User: What chemical problem does this site pose for a minibinder? The target is the stress-response A/B barrel domain-containing protein from Hydnomerulius pinastri MD-312.

Target sequence: MASPTHALPPIIAMPIHHTVLLKLKQGVSLADIEKVKSSLFSLPSKIPAFTSAKAGKTIPHALDHGFDTGVIFEFKDEDALMNGYMPHKAHTDYAEETAQYIEGQSCIQPTST

Starting binder: GEIEGYEVFISVDPRKGIVYALVFDPETETRRIFVLDLMPPPGLSPRTIRPYEREARRIIRREIREVLRAERQ

In silico complex, binder last:
């Protein structure tokens, strides 16, 4: 390996947890709510960049402030998130197809490990 | 991280000053969402995010001990 003597160790290739929280519009039918959730939960099977996903039954809590569901999507590094997931057709199709049902969405990557 | 046997994923939106957390109970395979508005000034650097994460962890630990563990029963 031609040594980039100024290269840092690969510490910057840390796993990325991409949190997605959804709040659905009032009046959206139960069928459409389940369609949105199923579409979101299906993304890991369609996009190779994923290393894991945590989705499942969400139990209401007083501090949830109206968010209906949440997932944690995991990627091996920032390149996988930004180049393997974000522009992937399955992700952009999901976003376009579901935007009409979503009142609010919060998508956050952790800033610390 | 992990708090009291629950998996906890905390994320900070520094522009909004809001902390979001997902708390996963591996025994019941259930999740709770926490949205904590800690009201920081906008434009915070990554270095200032740690106090909000720390405060959020304190709040979530209390909720686990006082509420969520009881719901496992």
């Amino acid at each position: 390996m031609a040594s980039p003597t100024h290269a840092l160790p690969p510490i910057i290739a840390m796993p990325i947890h991409h949190t997605v929280l959804l709040k659905l519009k009032q009046g959206v039918s139960l069928a459409d709510i389940e369609k949105v959730k199923s579409s979101l939960f299906s993304l890991p099977s369609k996009i190779p960049a994923f290393t894991s996903a945590k989705a499942g039954k969400t139990i209401p809590h007083a501090l949830d402030h109206g968010f209906d569901t949440g997932v944690i999507f995991e990627f091996k590094d920032e390149d996988a998130l930004m180049n393997g997931y974000m522009p992937h057709k399955a992700h952009t199709d999901y976003a376009e197809e579901t935007a009409q049902y979503i009142e609010g969405q919060s998508c956050i990557q952790p800033t610390s490990t | 991280g992990e708090i009291e046997g629950y998996e906890v994923f905390i994320s900070v939106d520094p522009r909004k000053g809001i902390v979001y957390a997902l708390v996963f109970d591996p025994e019941t395979e259930t999740r709770r969402i926490f949205v904590l508005d800690l009201m920081p000034p906008p434009g915070l650097s990554p270095r200032t995010i740690r106090p909000y994460e720390r405060e959020a962890r304190r709040i979530i630990r209390r909720e686990i001990r006082e509420v969520l563990r009881a719901e496992r029963q």

Advisor: The binder has to cover greasy strand residues, such as the target's L21, I72 and I108, while satisfying polar side chains and exposed backbone along the loop around K57 to H65. All structures and outcomes here are computed, and none is measured by experiment.

User: The first round makes the binder substitution E63->D. Is predicted binding enhanced?

Advisor: No, diminished. The binder's helical E63 hydrogen-bonds to the target's H61 and rests against its H61 and L63. Aspartate is shorter and less suited to helices, but the variant has no reliable pose to show whether that matters.

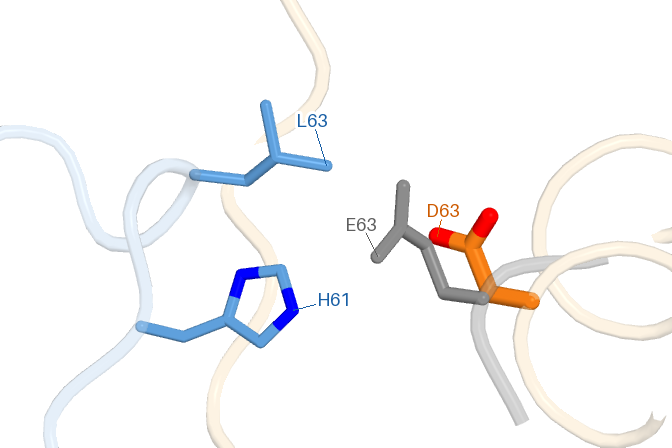
E63->D beside target H61 and L63, with the old side chain gray, the new one orange and target residues blue. Only one of the repeated predictions is pictured each time, with dashes for its possible hydrogen bonds; only those that persist from model to model count as bonds in the text.

User: Are E2->V and V67->Y together a predicted upgrade over the running best?

Advisor: No, a downgrade. Binder E2, on the second residue's strand, has no steady contact, and helical V67 only grazes target H61. The variant cannot be placed confidently, and neither substitution can be singled out.

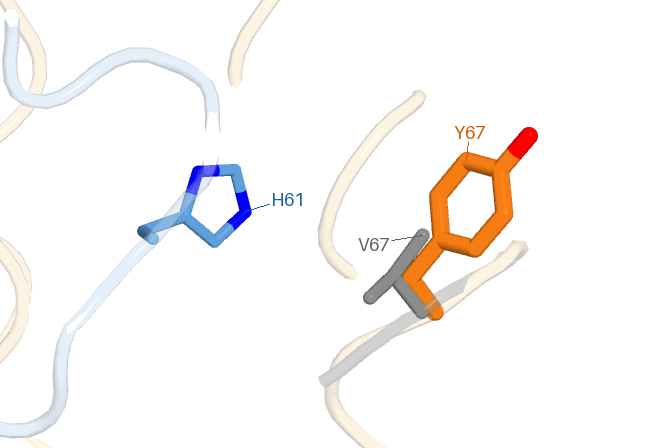
V67->Y near target H61.

User: For predicted binding, is F24->Y an upgrade or a downgrade?

Advisor: Neither; a sideways move. Neither ring touches the target consistently from the binder's third strand, so the hydroxyl has no evident partner. F24 stays.

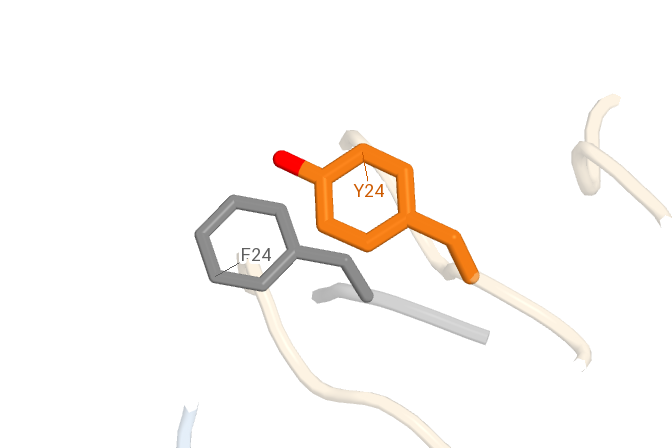
F24->Y, with no target residue close enough to draw.

User: Does E63->Y enhance modelled binding?

Advisor: No, it diminishes it. A bulky ring replaces the glutamate that meets target H61 and L63. Crowding is conceivable, but no dependable pose emerges.

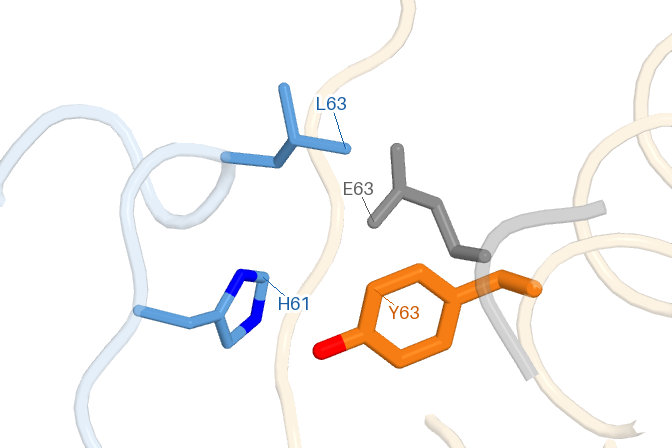
E63->Y beside target H61 and L63.

User: Is R32->Q with F34->L expected to be an upgrade?

Advisor: No, it's a downgrade. On the binder's fourth strand, R32 lies against target I59 and H61, and F34 against H61 and L63. Smaller side chains may cover that loop less well, though the pose is uncertain and their effects are inseparable.

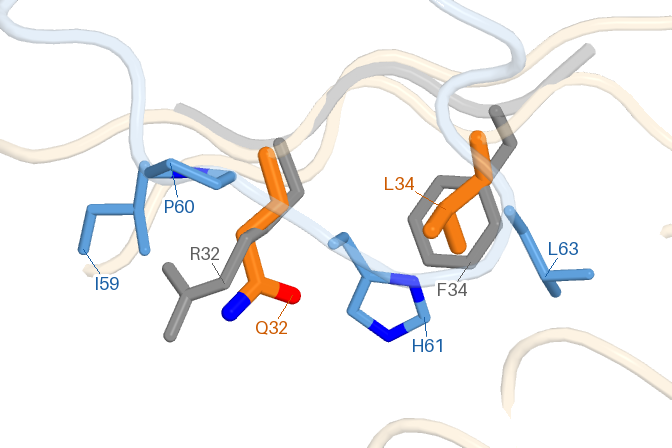
R32->Q and F34->L with target I59, P60, H61 and L63.

User: Which way does the prediction go for F9->W?

Advisor: Sideways. F9, on the binder's second strand, sits against target H17 and I72. The larger ring yields no trustworthy pose, so its fit is unclear, and the starting design remains the running best.

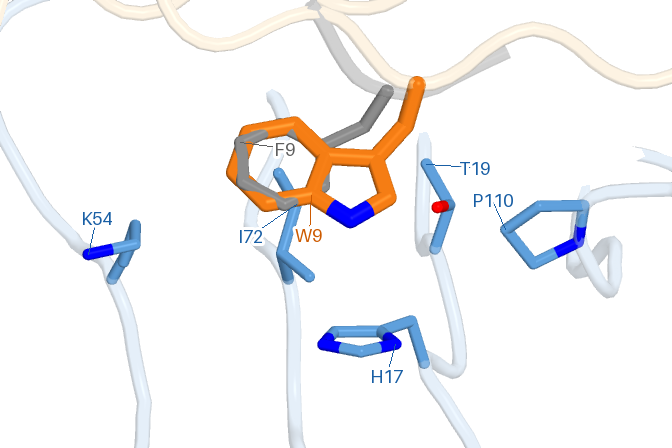
F9->W among target H17, T19, K54, I72 and P110.

User: Is predicted binding enhanced by R31->T with E63->V?

Advisor: Yes, greatly, and both are carried forward. Binder R31, on the fourth strand, reaches the backbone of target K54 and A55. Threonine gives that up and hydrogen-bonds to target T58, keeping the backbone pairing with K57 and I59. Binder V63 has no steady contact, so the glutamate's bond to target H61 is dispensable here, and binder I33 gains a backbone hydrogen bond to H61. Threonine suits strands, which may help, but neither substitution is tested alone.

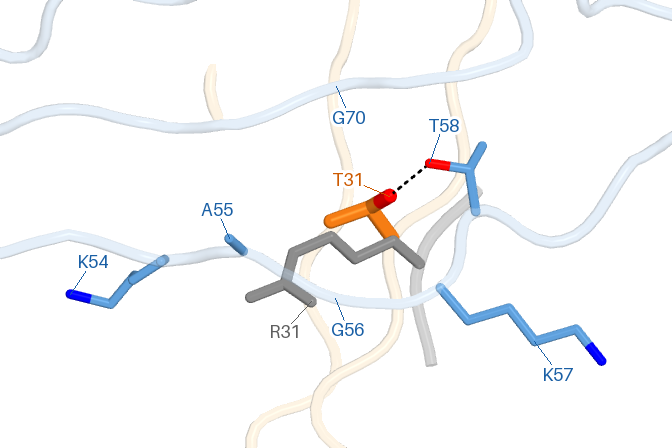
R31->T with target K54 through T58 and G70.

User: Is S11->P with E29->L a predicted upgrade on that?

Advisor: No, a downgrade. Binder P11 keeps serine's contact with target I108 and adds T19, while L29 pairs its backbone with target K57, which E29 only brushes. However, binder Y20 and E53 lose hydrogen bonds to target S106 and T111. Proline lacks a backbone NH and may strain the second strand, though either substitution could be responsible.

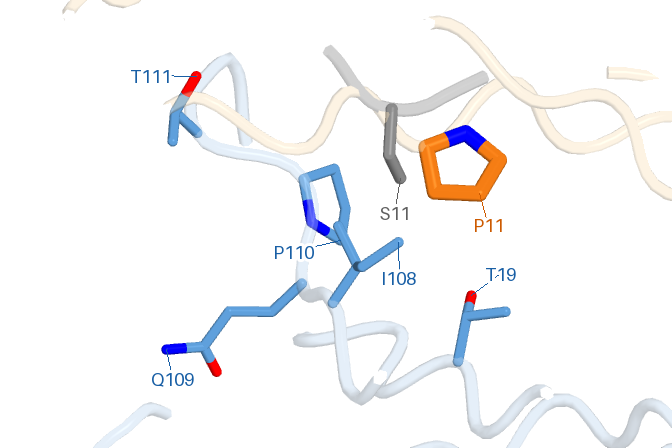
S11->P with target T19 and I108 through T111.

User: Upgrade or downgrade in the model for L22->E with R32->K?

Advisor: Neither, and they are not kept. The pose changes: binder L22 covers target T19, G70 and I72, whereas E22 merely skims T5, and position 32 moves from target I59 and H61 to H17. The tie therefore doesn't show that the original greasy patch accepts a charge.

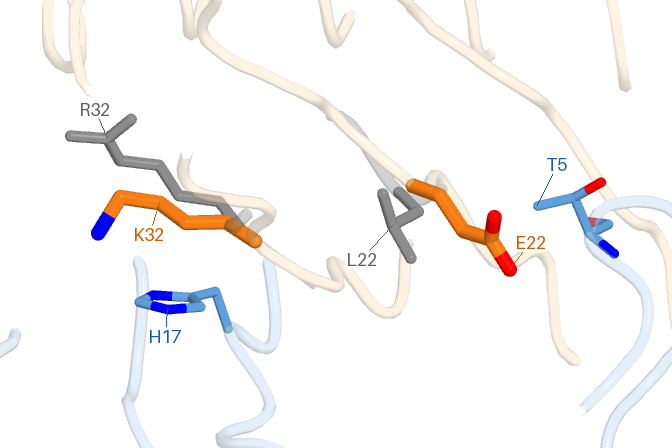
L22->E and R32->K with target T5 and H17, the old binder laid onto the new pose.

User: Does T31->Q enhance predicted binding?

Advisor: Yes, and it joins the running best. Glutamine keeps threonine's bonds to target K57, T58 and I59, packs against G56 and T58, and hydrogen-bonds to the backbone of G56 and G70. Glycines leave backbone accessible, and the longer amide side chain can reach it, which plausibly explains the gain. Binder F24 also settles against target G56 and I72.

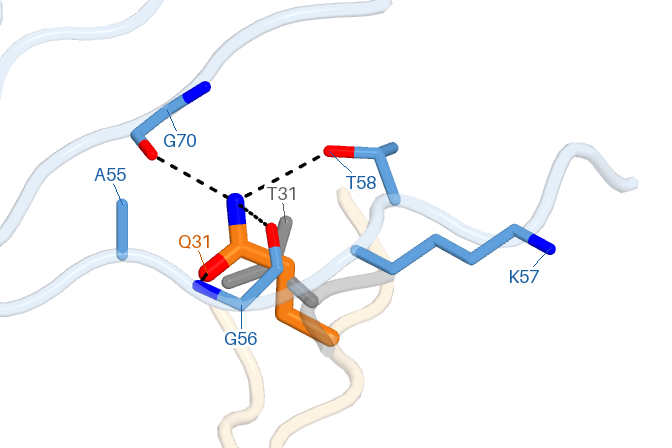
T31->Q with target A55 through T58 and G70.

User: Is I18->T with Q31->V expected to be an upgrade?

Advisor: No, a downgrade. Position 18, on the binder's third strand, has no steady contact either way. Valine keeps the backbone pairing and touches target T58, but its side chain cannot hydrogen-bond to G56, T58 or G70.

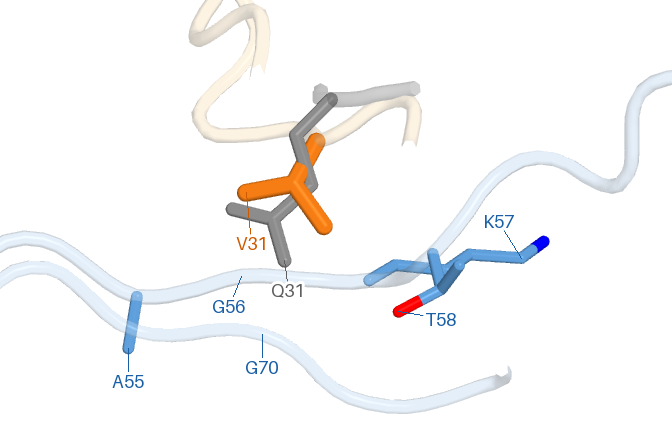
Q31->V in the paired variant, with target A55 through T58 and G70.

User: And Q31->V alone: upgrade or downgrade?

Advisor: A predicted downgrade, so this substitution is costly without I18->T. Only the backbone pairing with target K57 and I59 survives at this position, and binder F24 leaves target G56. Valine favors strands, but that apparently cannot replace the amide's bonds.

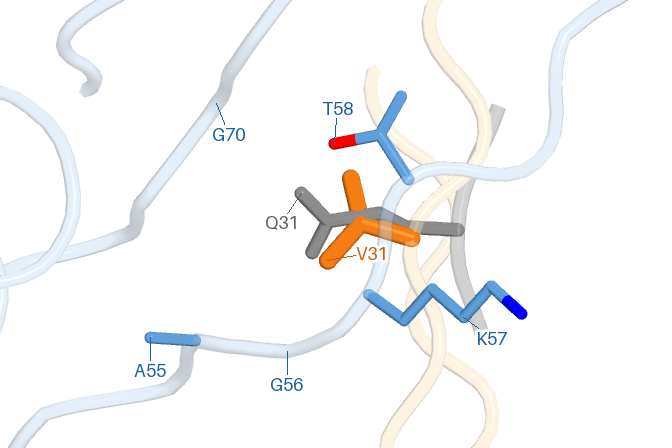
Q31->V alone, with target A55 through T58 and G70.

User: Is modelled binding enhanced by A21->L with I33->L?

Advisor: No, diminished. The binder's position 21, on the third strand, hardly touches the target either way. On the fourth strand, L33 keeps isoleucine's packing with target L21, T58, F67 and T69 but loses D68, and binder F24 loses target I72. Isoleucine's branching may fit better, though A21->L could equally be the cause.

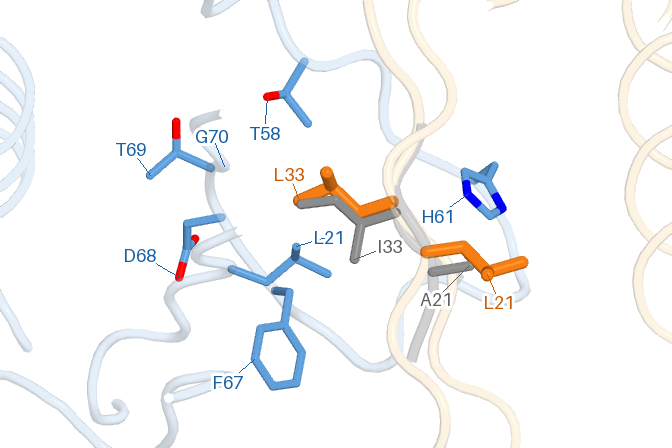
I33->L and A21->L with target L21, T58, H61 and F67 through G70.

User: Is A21->F with Q31->S a predicted upgrade?

Advisor: No, a large downgrade. Binder F21 finds no steady contact. Serine still bonds to target T58 but no longer reaches G56 or G70, again suggesting that length matters. The added ring might also disturb the binder's fold, so the loss cannot be apportioned.

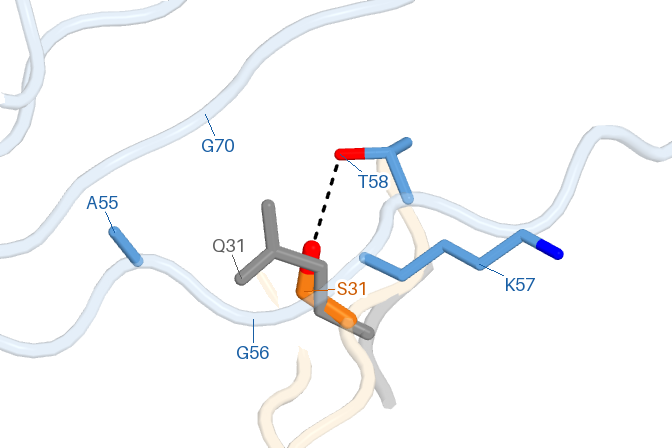
Q31->S with target A55 through T58 and G70.

User: Is F24->K an upgrade or a downgrade in the predictions?

Advisor: A steep downgrade. Binder F24 now packs against target K54, G56 and I72. Lysine would remove the flat ring and bring a positive charge near K54, a plausible reason, although the variant has no reliable pose.

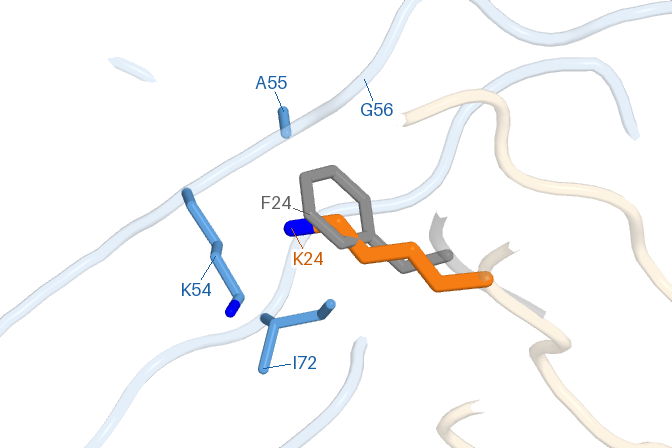
F24->K with target K54, A55, G56 and I72, the variant laid onto the earlier design's pose.

User: Is predicted binding enhanced by I18->K with F24->Y?

Advisor: Yes, and both are kept. Binder Y24 preserves the ring's contacts with target K54, G56 and I72, while K18, like I18, has no steady contact. These contacts don't explain the gain. F24->Y alone is neutral in the starting design, but the ring isn't engaged there, so that doesn't settle the credit.

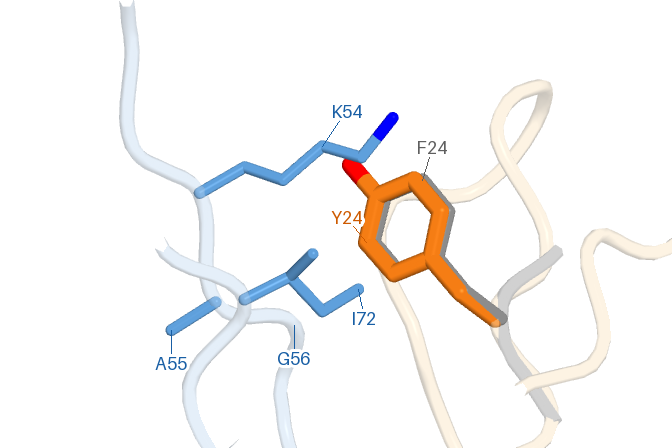
F24->Y with target K54, A55, G56 and I72.

User: Is F34->Y expected to be an upgrade over the running best?

Advisor: No, it's a downgrade. Both rings lie against target H61 and L63, but binder Y20 loses target L21 and binder I33 loses D68. The hydroxyl gains no hydrogen bond to the target and may shift the packing.

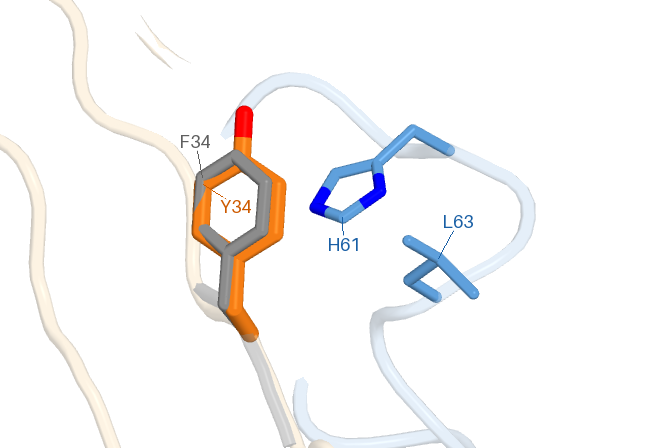
F34->Y beside target H61 and L63.

User: Which design comes out best overall?

Advisor: The one carrying I18->K, F24->Y, R31->Q and E63->V. It has a confident modelled interface and is predicted to bind far better than the start.

Final sequence: GEIEGYEVFISVDPRKGKVYALVYDPETETQRIFVLDLMPPPGLSPRTIRPYEREARRIIRRVIREVLRAERQ

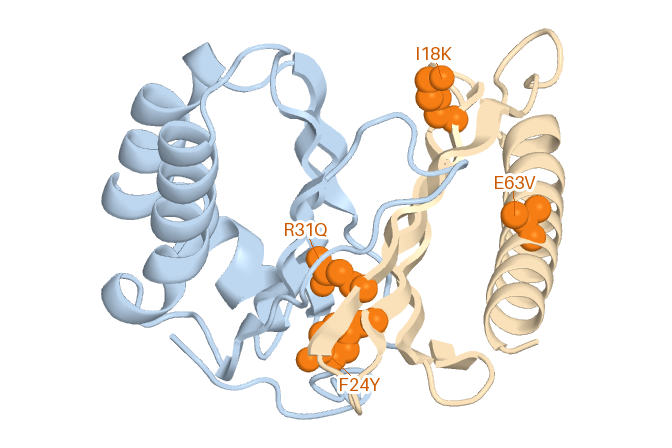
The final complex, with the target pale blue, the binder pale orange and side chains that differ from the start as orange spheres.

User: What does this target want from a binder?

Advisor: The predictions favor a strand that pairs its backbone with target K57, I59 and L63. Binder position 31 does best with glutamine, long and polar enough to bond to target G56, T58 and G70. Beside it, the favored design keeps I33 against target L21 and F67, and F34 against H61 and L63. Position 24 favors an aromatic ring over target K54, G56 and I72. Binder F9, Y20 and L22 cover the neighboring, largely greasy surface, and E7 forms a salt bridge with target K54, though their necessity is not established.

The predictions argue against valine at binder position 31, lysine at 24, tyrosine at 34, and aspartate or tyrosine at 63. Serine at 31, proline at 11 and bulkier residues at 21 also fare poorly, but only in pairs, so those warnings are less certain.